# Substitutions in a nanobody designed against a coiled-coil protein

The starting design was a 125-residue nanobody (VHH) set against a mostly helical surface of a coiled-coil protein from Gammaproteobacteria. All structures and binding effects described here were computed, not measured.

Target sequence: MDRDAEVLEIYHRNISKEEKIHLLEEMALDLRNEMEAQDQNMHPEIHNKLAEGLRLATNFIRELQSLNKS

Starting nanobody: EVQLVESGGGLVQPGGSLRLSCAASGFTFSSSNMSWVRQAPGKGLEWIGRIYSFGYTVYNPSLKSLVTISRDNSKNTLYLQMNSLRAEDTATYYCAKDDPFKSGSYNSIGGIDYWGQGTTVTVSS

Numbering is sequential along each chain and follows no antibody scheme. In the nanobody's CDR2 loop, Y52 lay against target L8, Y11, H12 and F60, with F54 and Y56 covering neighbouring helical surface. CDR1 hydrogen-bonded to target Y11 through N33, while CDR3 reached target L8, H12, N14, K20, L67 and K69. Each variant was made from the best design so far, called the reference, and compared with it. All substitutions were in the nanobody.

## CDR3 and the contact with target Y11

I109P replaced a CDR3 isoleucine that had no consistent contact with the target. The modelled interaction became stronger, and the variant became the reference. P109 made no lasting contact either, but nanobody Y106 gained target A5, while P100 and F101 lost target L67 and K69, respectively. Proline may have acted indirectly by restricting the loop's shape.

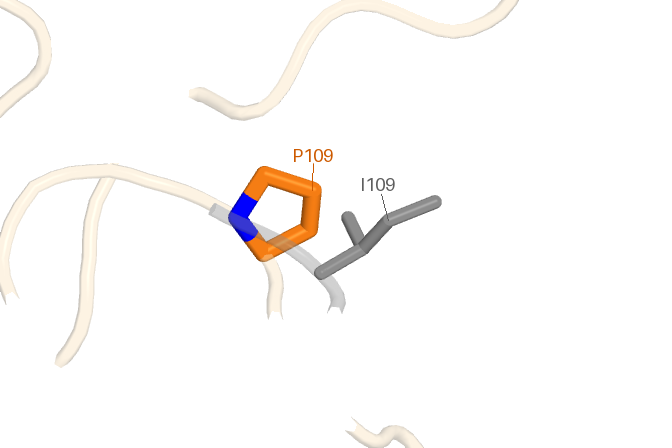
The I109P site, with the old side chain gray and the new one orange; target residues, blue in the close-ups, are too distant to appear here. These views use one predicted model apiece and draw its polar contacts as dashes; the discussion ignores those that don't recur across predictions.

N33D and S103G changed an asparagine hydrogen-bonded to target Y11 and a serine that now rested against target H12 and hydrogen-bonded to it. Together they strengthened the modelled interaction, and both were kept. D33 retained the Y11 bond despite lying near the like-charged target E63, and G103 only grazed target H12 and N14. Nanobody S53 gained a hydrogen bond to E63, P100 met Y11, and F101 met target K20. The loops may have settled into a closer fit, though neither substitution could be credited alone.

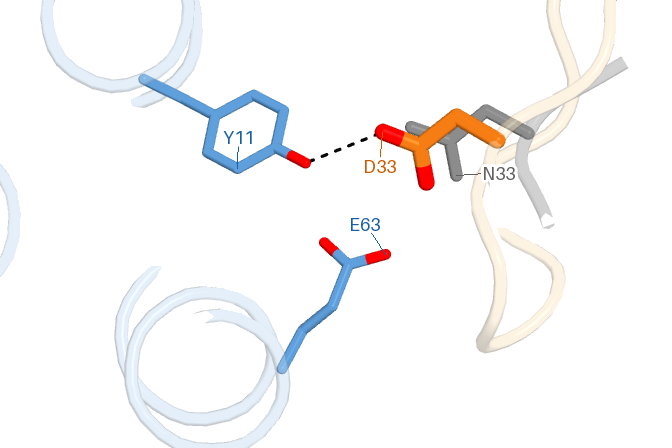
N33D beside target Y11 and E63.

The next variant combined D33I, P100E and G103A. D33 had bonded to target Y11, P100 had touched Y11 and bonded through its backbone to target K20, and G103 had skimmed target H12 and N14. The predicted interaction was much weaker. I33 touched Y11 without a hydrogen bond, E100 and A103 made only marginal contact, and nanobody F101 lost target K17 and K20. Lost hydrogen bonds and a disturbed CDR3 probably both contributed.

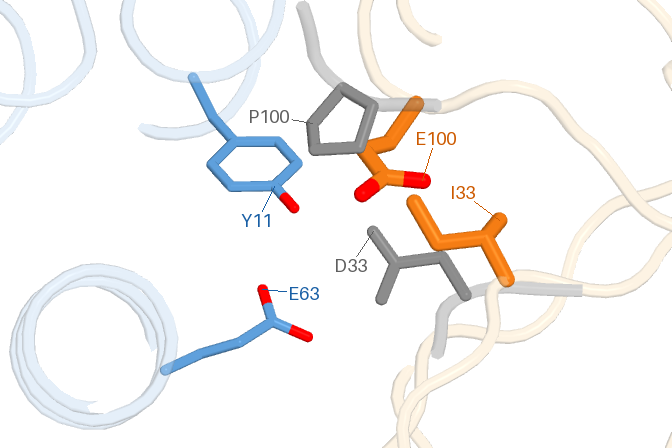
P100E and D33I with target Y11 and E63.

## CDR2 and its neighbours on the helical face

S31G, S53D and Y56K were introduced together. S31 had brushed target E63, S53 had hydrogen-bonded to it, and Y56 had bonded to target D4 while covering L8 and L56. The modelled interaction weakened sharply, leaving no reliable placement for the nanobody. Aspartate may have repelled E63, and lysine lacked a ring to cover the leucines.

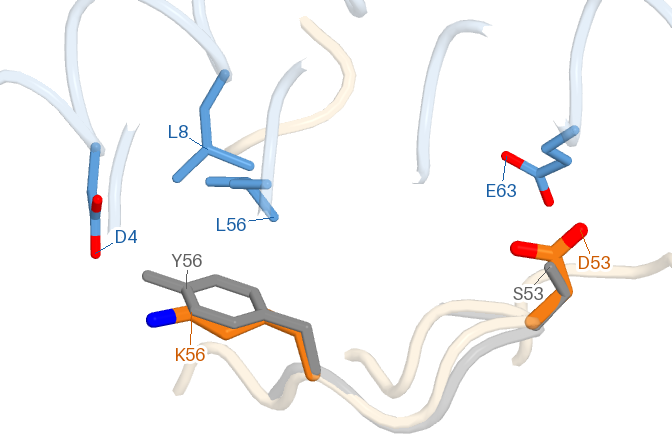
Y56K and S53D overlaid on the reference pose, with target D4, L8, L56 and E63.

Another variant altered the same S53 and Y56 contacts through S53D and Y56R, adding R50H at an arginine that leaned on target H12. Its modelled interaction was far weaker and its position uncertain. Arginine at position 56 could in principle have paired with target D4, but any such benefit was apparently outweighed.

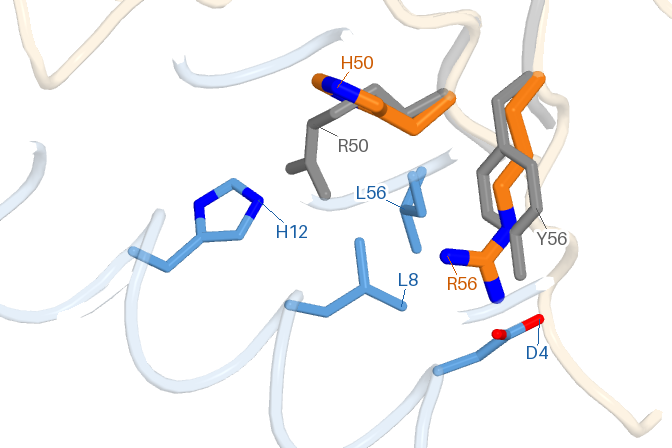
Y56R and R50H overlaid on the reference pose, with target D4, L8, H12 and L56.

Y52T alone replaced the tyrosine that contacted target L8, Y11, H12 and F60 and hydrogen-bonded to H12. A large loss of predicted strength followed, with no dependable pose. Threonine was probably too short to bridge these residues as the aromatic ring had.

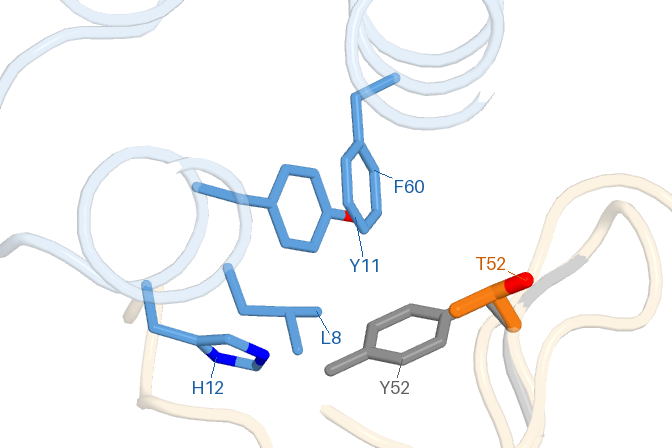
Y52T overlaid on the reference pose, with target L8, Y11, H12 and F60.

## Around target K20, E63 and L67

P100E was then tested alone, removing the proline that touched target Y11 and made a backbone hydrogen bond to target K20. The modelled interaction became weaker. E100 exchanged those contacts for target L67, and nanobody F101 lost target K20 and L64. This suggested that the rigid proline helped position its aromatic neighbour.

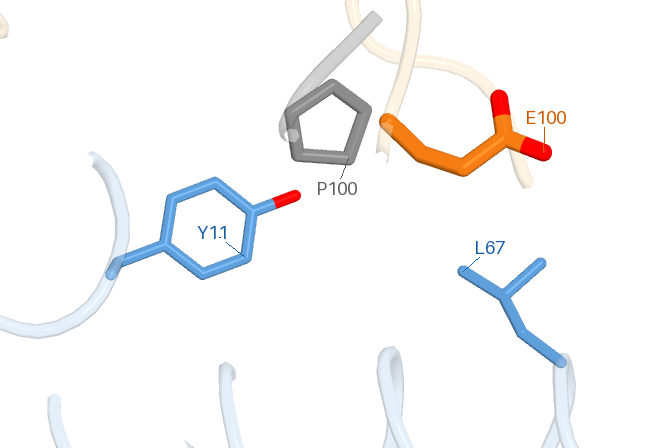
P100E with target Y11 and L67.

S31I enlarged a CDR1 serine that had only glancing contact with target E63. This greatly weakened the predicted interaction, and the nanobody could not be placed with confidence. So slight a contact did not explain the loss, although a branched, nonpolar side chain may have suited the loop poorly.

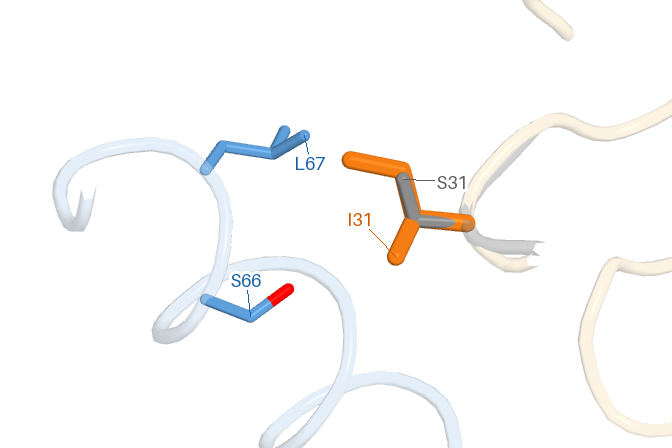
S31I overlaid on the reference pose, near target S66 and L67.

S53R, F54M and G104K changed the serine bonded to target E63, the phenylalanine lying on target L56, N59 and F60, and a glycine at the edge of target H12. The modelled interaction was much weaker. R53 touched E63 without the hydrogen bond, M54 missed L56, and K104 found no regular partner. Poorer CDR2 complementarity was a plausible cause.

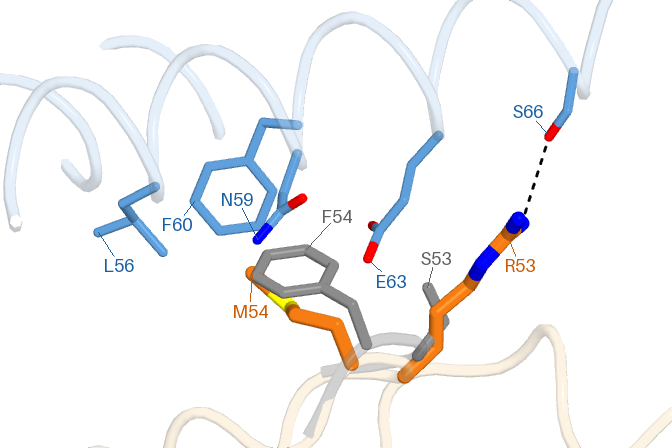
F54M and S53R with target L56, N59, F60, E63 and S66.

S53N and F54L replaced the same hydrogen-bonding serine and aromatic ring, keeping one position polar and the other hydrophobic. Predicted strength fell steeply, and no trustworthy pose emerged. Matching polarity was apparently insufficient without the original shape at one or both positions.

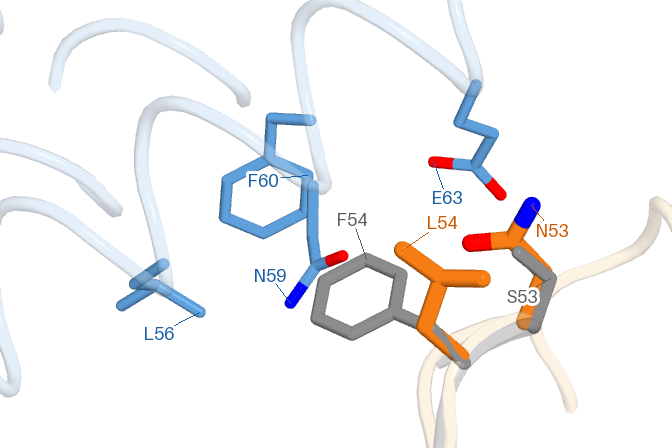
F54L and S53N overlaid on the reference pose, with target L56, N59, F60 and E63.

D33I, S53G and F101G removed the side chains bonded to target Y11 and E63, along with a ring resting on target K17, K20, L64 and L67. The variant had a far weaker modelled interaction. I33 still touched Y11, but the glycines scarcely reached the target, and nanobody P100 lost its backbone bond to K20. The cost probably reflected losses of both packing and hydrogen bonding.

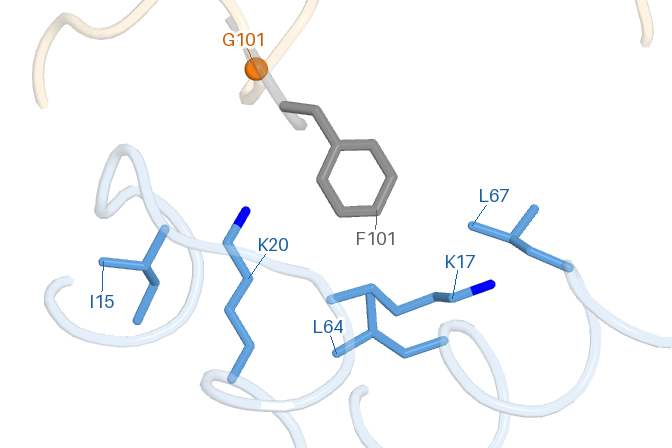
F101G with target I15, K17, K20, L64 and L67.

T57I and D98E, at positions without persistent target contact, were combined with F101W at the ring covering target K17, K20, L64 and L67. The modelled interaction grew stronger, and all three entered the reference. W101 kept the same partners, E98 lightly touched target H12, and I57 remained unengaged. Nanobody S31 gained a hydrogen bond to target S66, while P100 lost target Y11. The larger indole may have covered the leucines and lysine stems more fully, but its effect was not isolated.

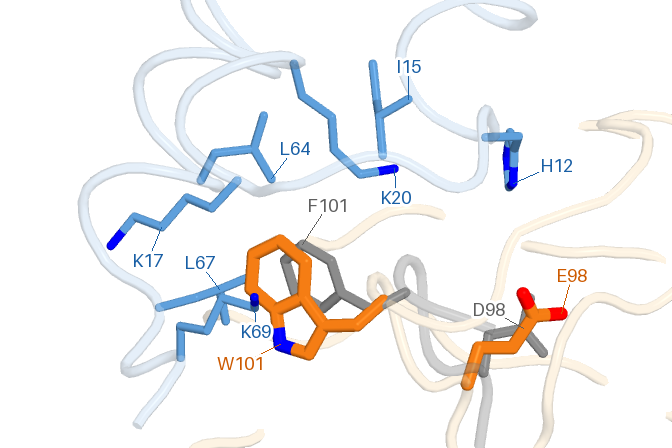
F101W and D98E with target H12, I15, K17, K20, L64, L67 and K69.

## The CDR2 aromatics and adjoining CDR1

Y52V put a small hydrophobic residue in place of the tyrosine spanning target L8, Y11, H12 and F60. Against the new reference, the predicted interaction was much weaker, with no well-defined pose. As with threonine, the likely deficits were reach and the hydrogen bond to H12.

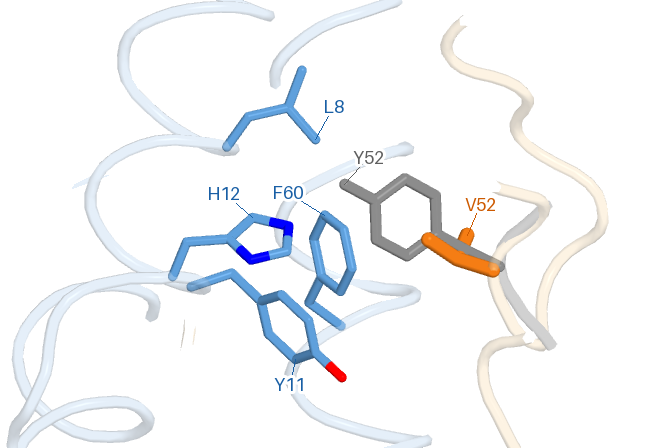
Y52V overlaid on the reference pose, with target L8, Y11, H12 and F60.

S31G and D33W replaced residues hydrogen-bonded to target S66 and Y11, respectively. The pair weakened the modelled interaction greatly. Both bonds disappeared, although W33 contacted target Y11 and H12 and bonded to E63. Nanobody Y52, S53 and W101 lost packing against target Y11, E63 and K20, respectively, suggesting that the added bulk displaced other parts of the interface.

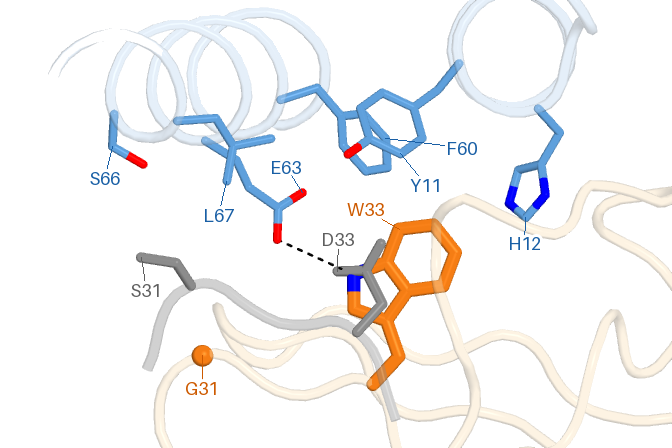
D33W and S31G with target Y11, H12, F60, E63, S66 and L67.

D33N restored the original residue beside target Y11, while Y52L replaced the ring contacting target L8, Y11, H12 and F60. The result was a far weaker modelled interaction and an unresolved placement. Because earlier designs had accommodated N33, loss of the tyrosine was the likelier cause.

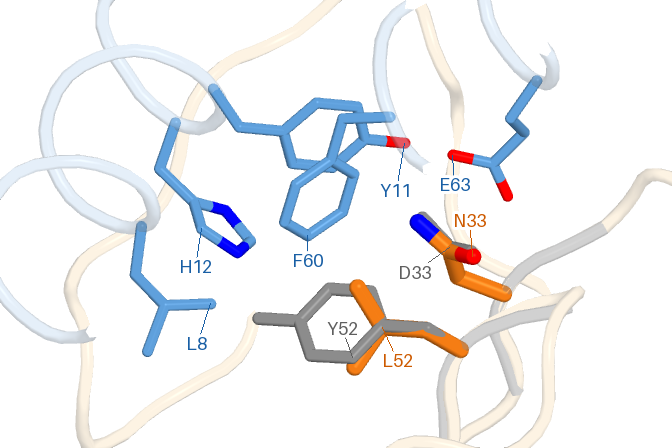
Y52L and D33N overlaid on the reference pose, with target L8, Y11, H12, F60 and E63.

F54Y, G103Y and G104S came together. F54 had covered target L56, N59 and F60, G103 had skirted target H12, R13 and N14, and G104 had shared a backbone-to-backbone hydrogen bond with H12. The predicted interaction became much weaker, without a convincing pose. Either the added hydroxyl or the loss of flexible glycines could have disrupted the fit.

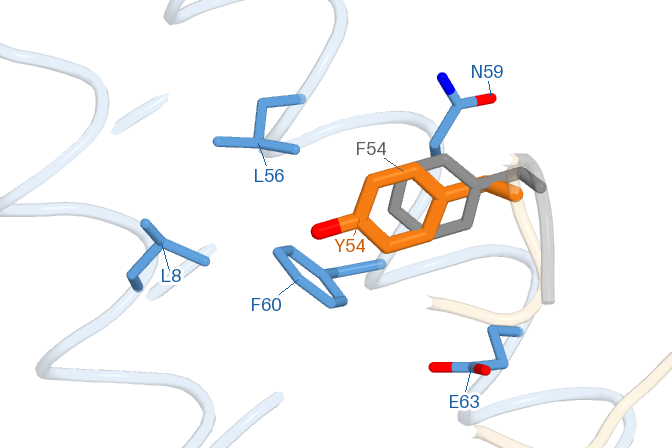
F54Y overlaid on the reference pose, with target L8, L56, N59, F60 and E63.

S31T and Y52W enlarged the serine bonded to target S66 and the tyrosine seated among target L8, Y11, H12 and F60. Modelled strength dropped heavily, and the nanobody's position was uncertain. Tryptophan may have fitted the site poorly, though threonine also shared the branching of isoleucine, which had been unfavourable at position 31.

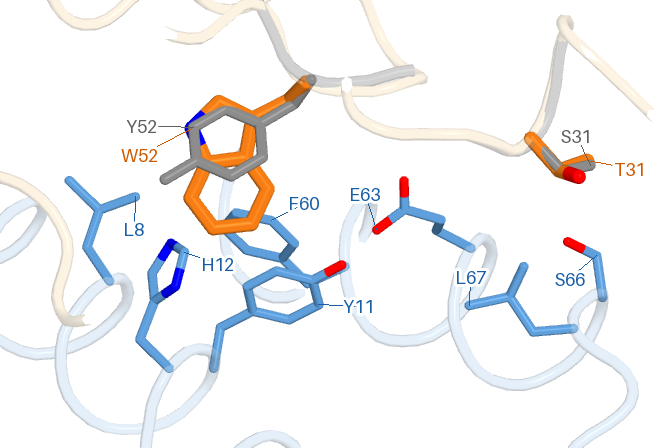
Y52W and S31T overlaid on the reference pose, with target L8, Y11, H12, F60 and S66.

F54W enlarged the ring lying on target L56, N59 and F60. The modelled interaction was far weaker. The nanobody adopted a different pose, with W54 against target R32, A51, L54 and R55, suggesting that the original site did not readily accommodate an indole.

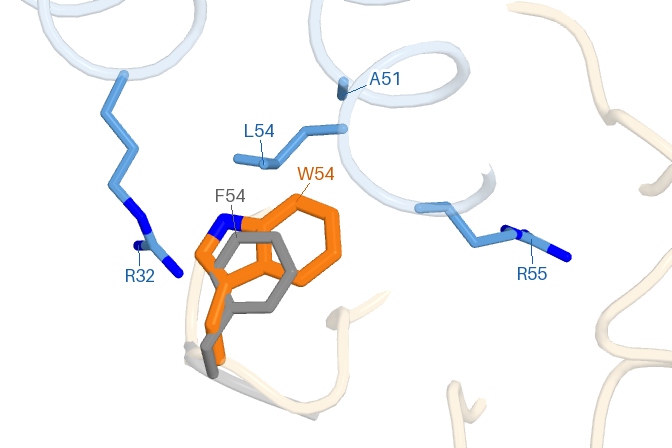
F54W with target R32, A51, L54 and R55, with the reference nanobody laid onto the variant's pose.

## The whole interface

The best design carried N33D, T57I, D98E, F101W, S103G and I109P. Its interface was confidently predicted, and its modelled interaction was far stronger than that of the starting design.

Final nanobody: EVQLVESGGGLVQPGGSLRLSCAASGFTFSSSDMSWVRQAPGKGLEWIGRIYSFGYIVYNPSLKSLVTISRDNSKNTLYLQMNSLRAEDTATYYCAKEDPWKGGSYNSPGGIDYWGQGTTVTVSS

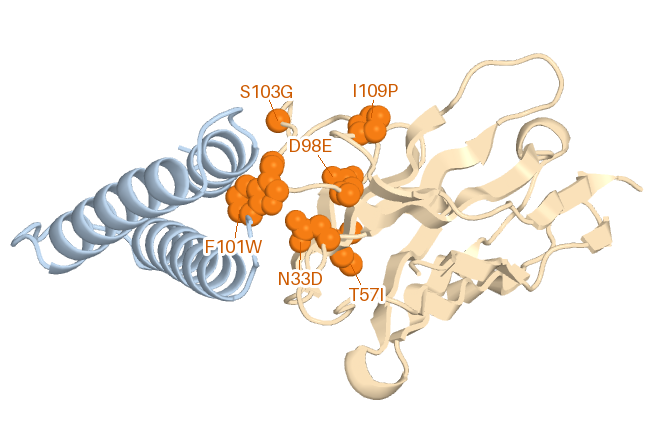
The final complex, with the target pale blue, the nanobody pale orange and side chains that differ from the start as orange spheres.

The predictions favoured aromatic side chains fitted closely to the target's helices. Nanobody position 52 called for tyrosine against target L8, Y11, H12 and F60, and position 54 for phenylalanine against target L56, N59 and F60. CDR3 did best with proline at 100 and a large aromatic at 101 covering target K17, K20, L64 and L67. Tyrosine at 56 also appeared preferred, although it was only replaced alongside other substitutions.

Around these residues, the predictions favoured small hydrogen-bonding side chains, with nanobody S31, D33 and S53 facing target S66, Y11 and E63, respectively, and glycines at 103 and 104 beside target H12. Single substitutions argued against shrinking Y52, enlarging F54, or placing isoleucine at 31 or glutamate at 100. Combined substitutions argued, less directly, against charge at 53 or 56, hydrophobic bulk at 33, and removal of the ring at 101.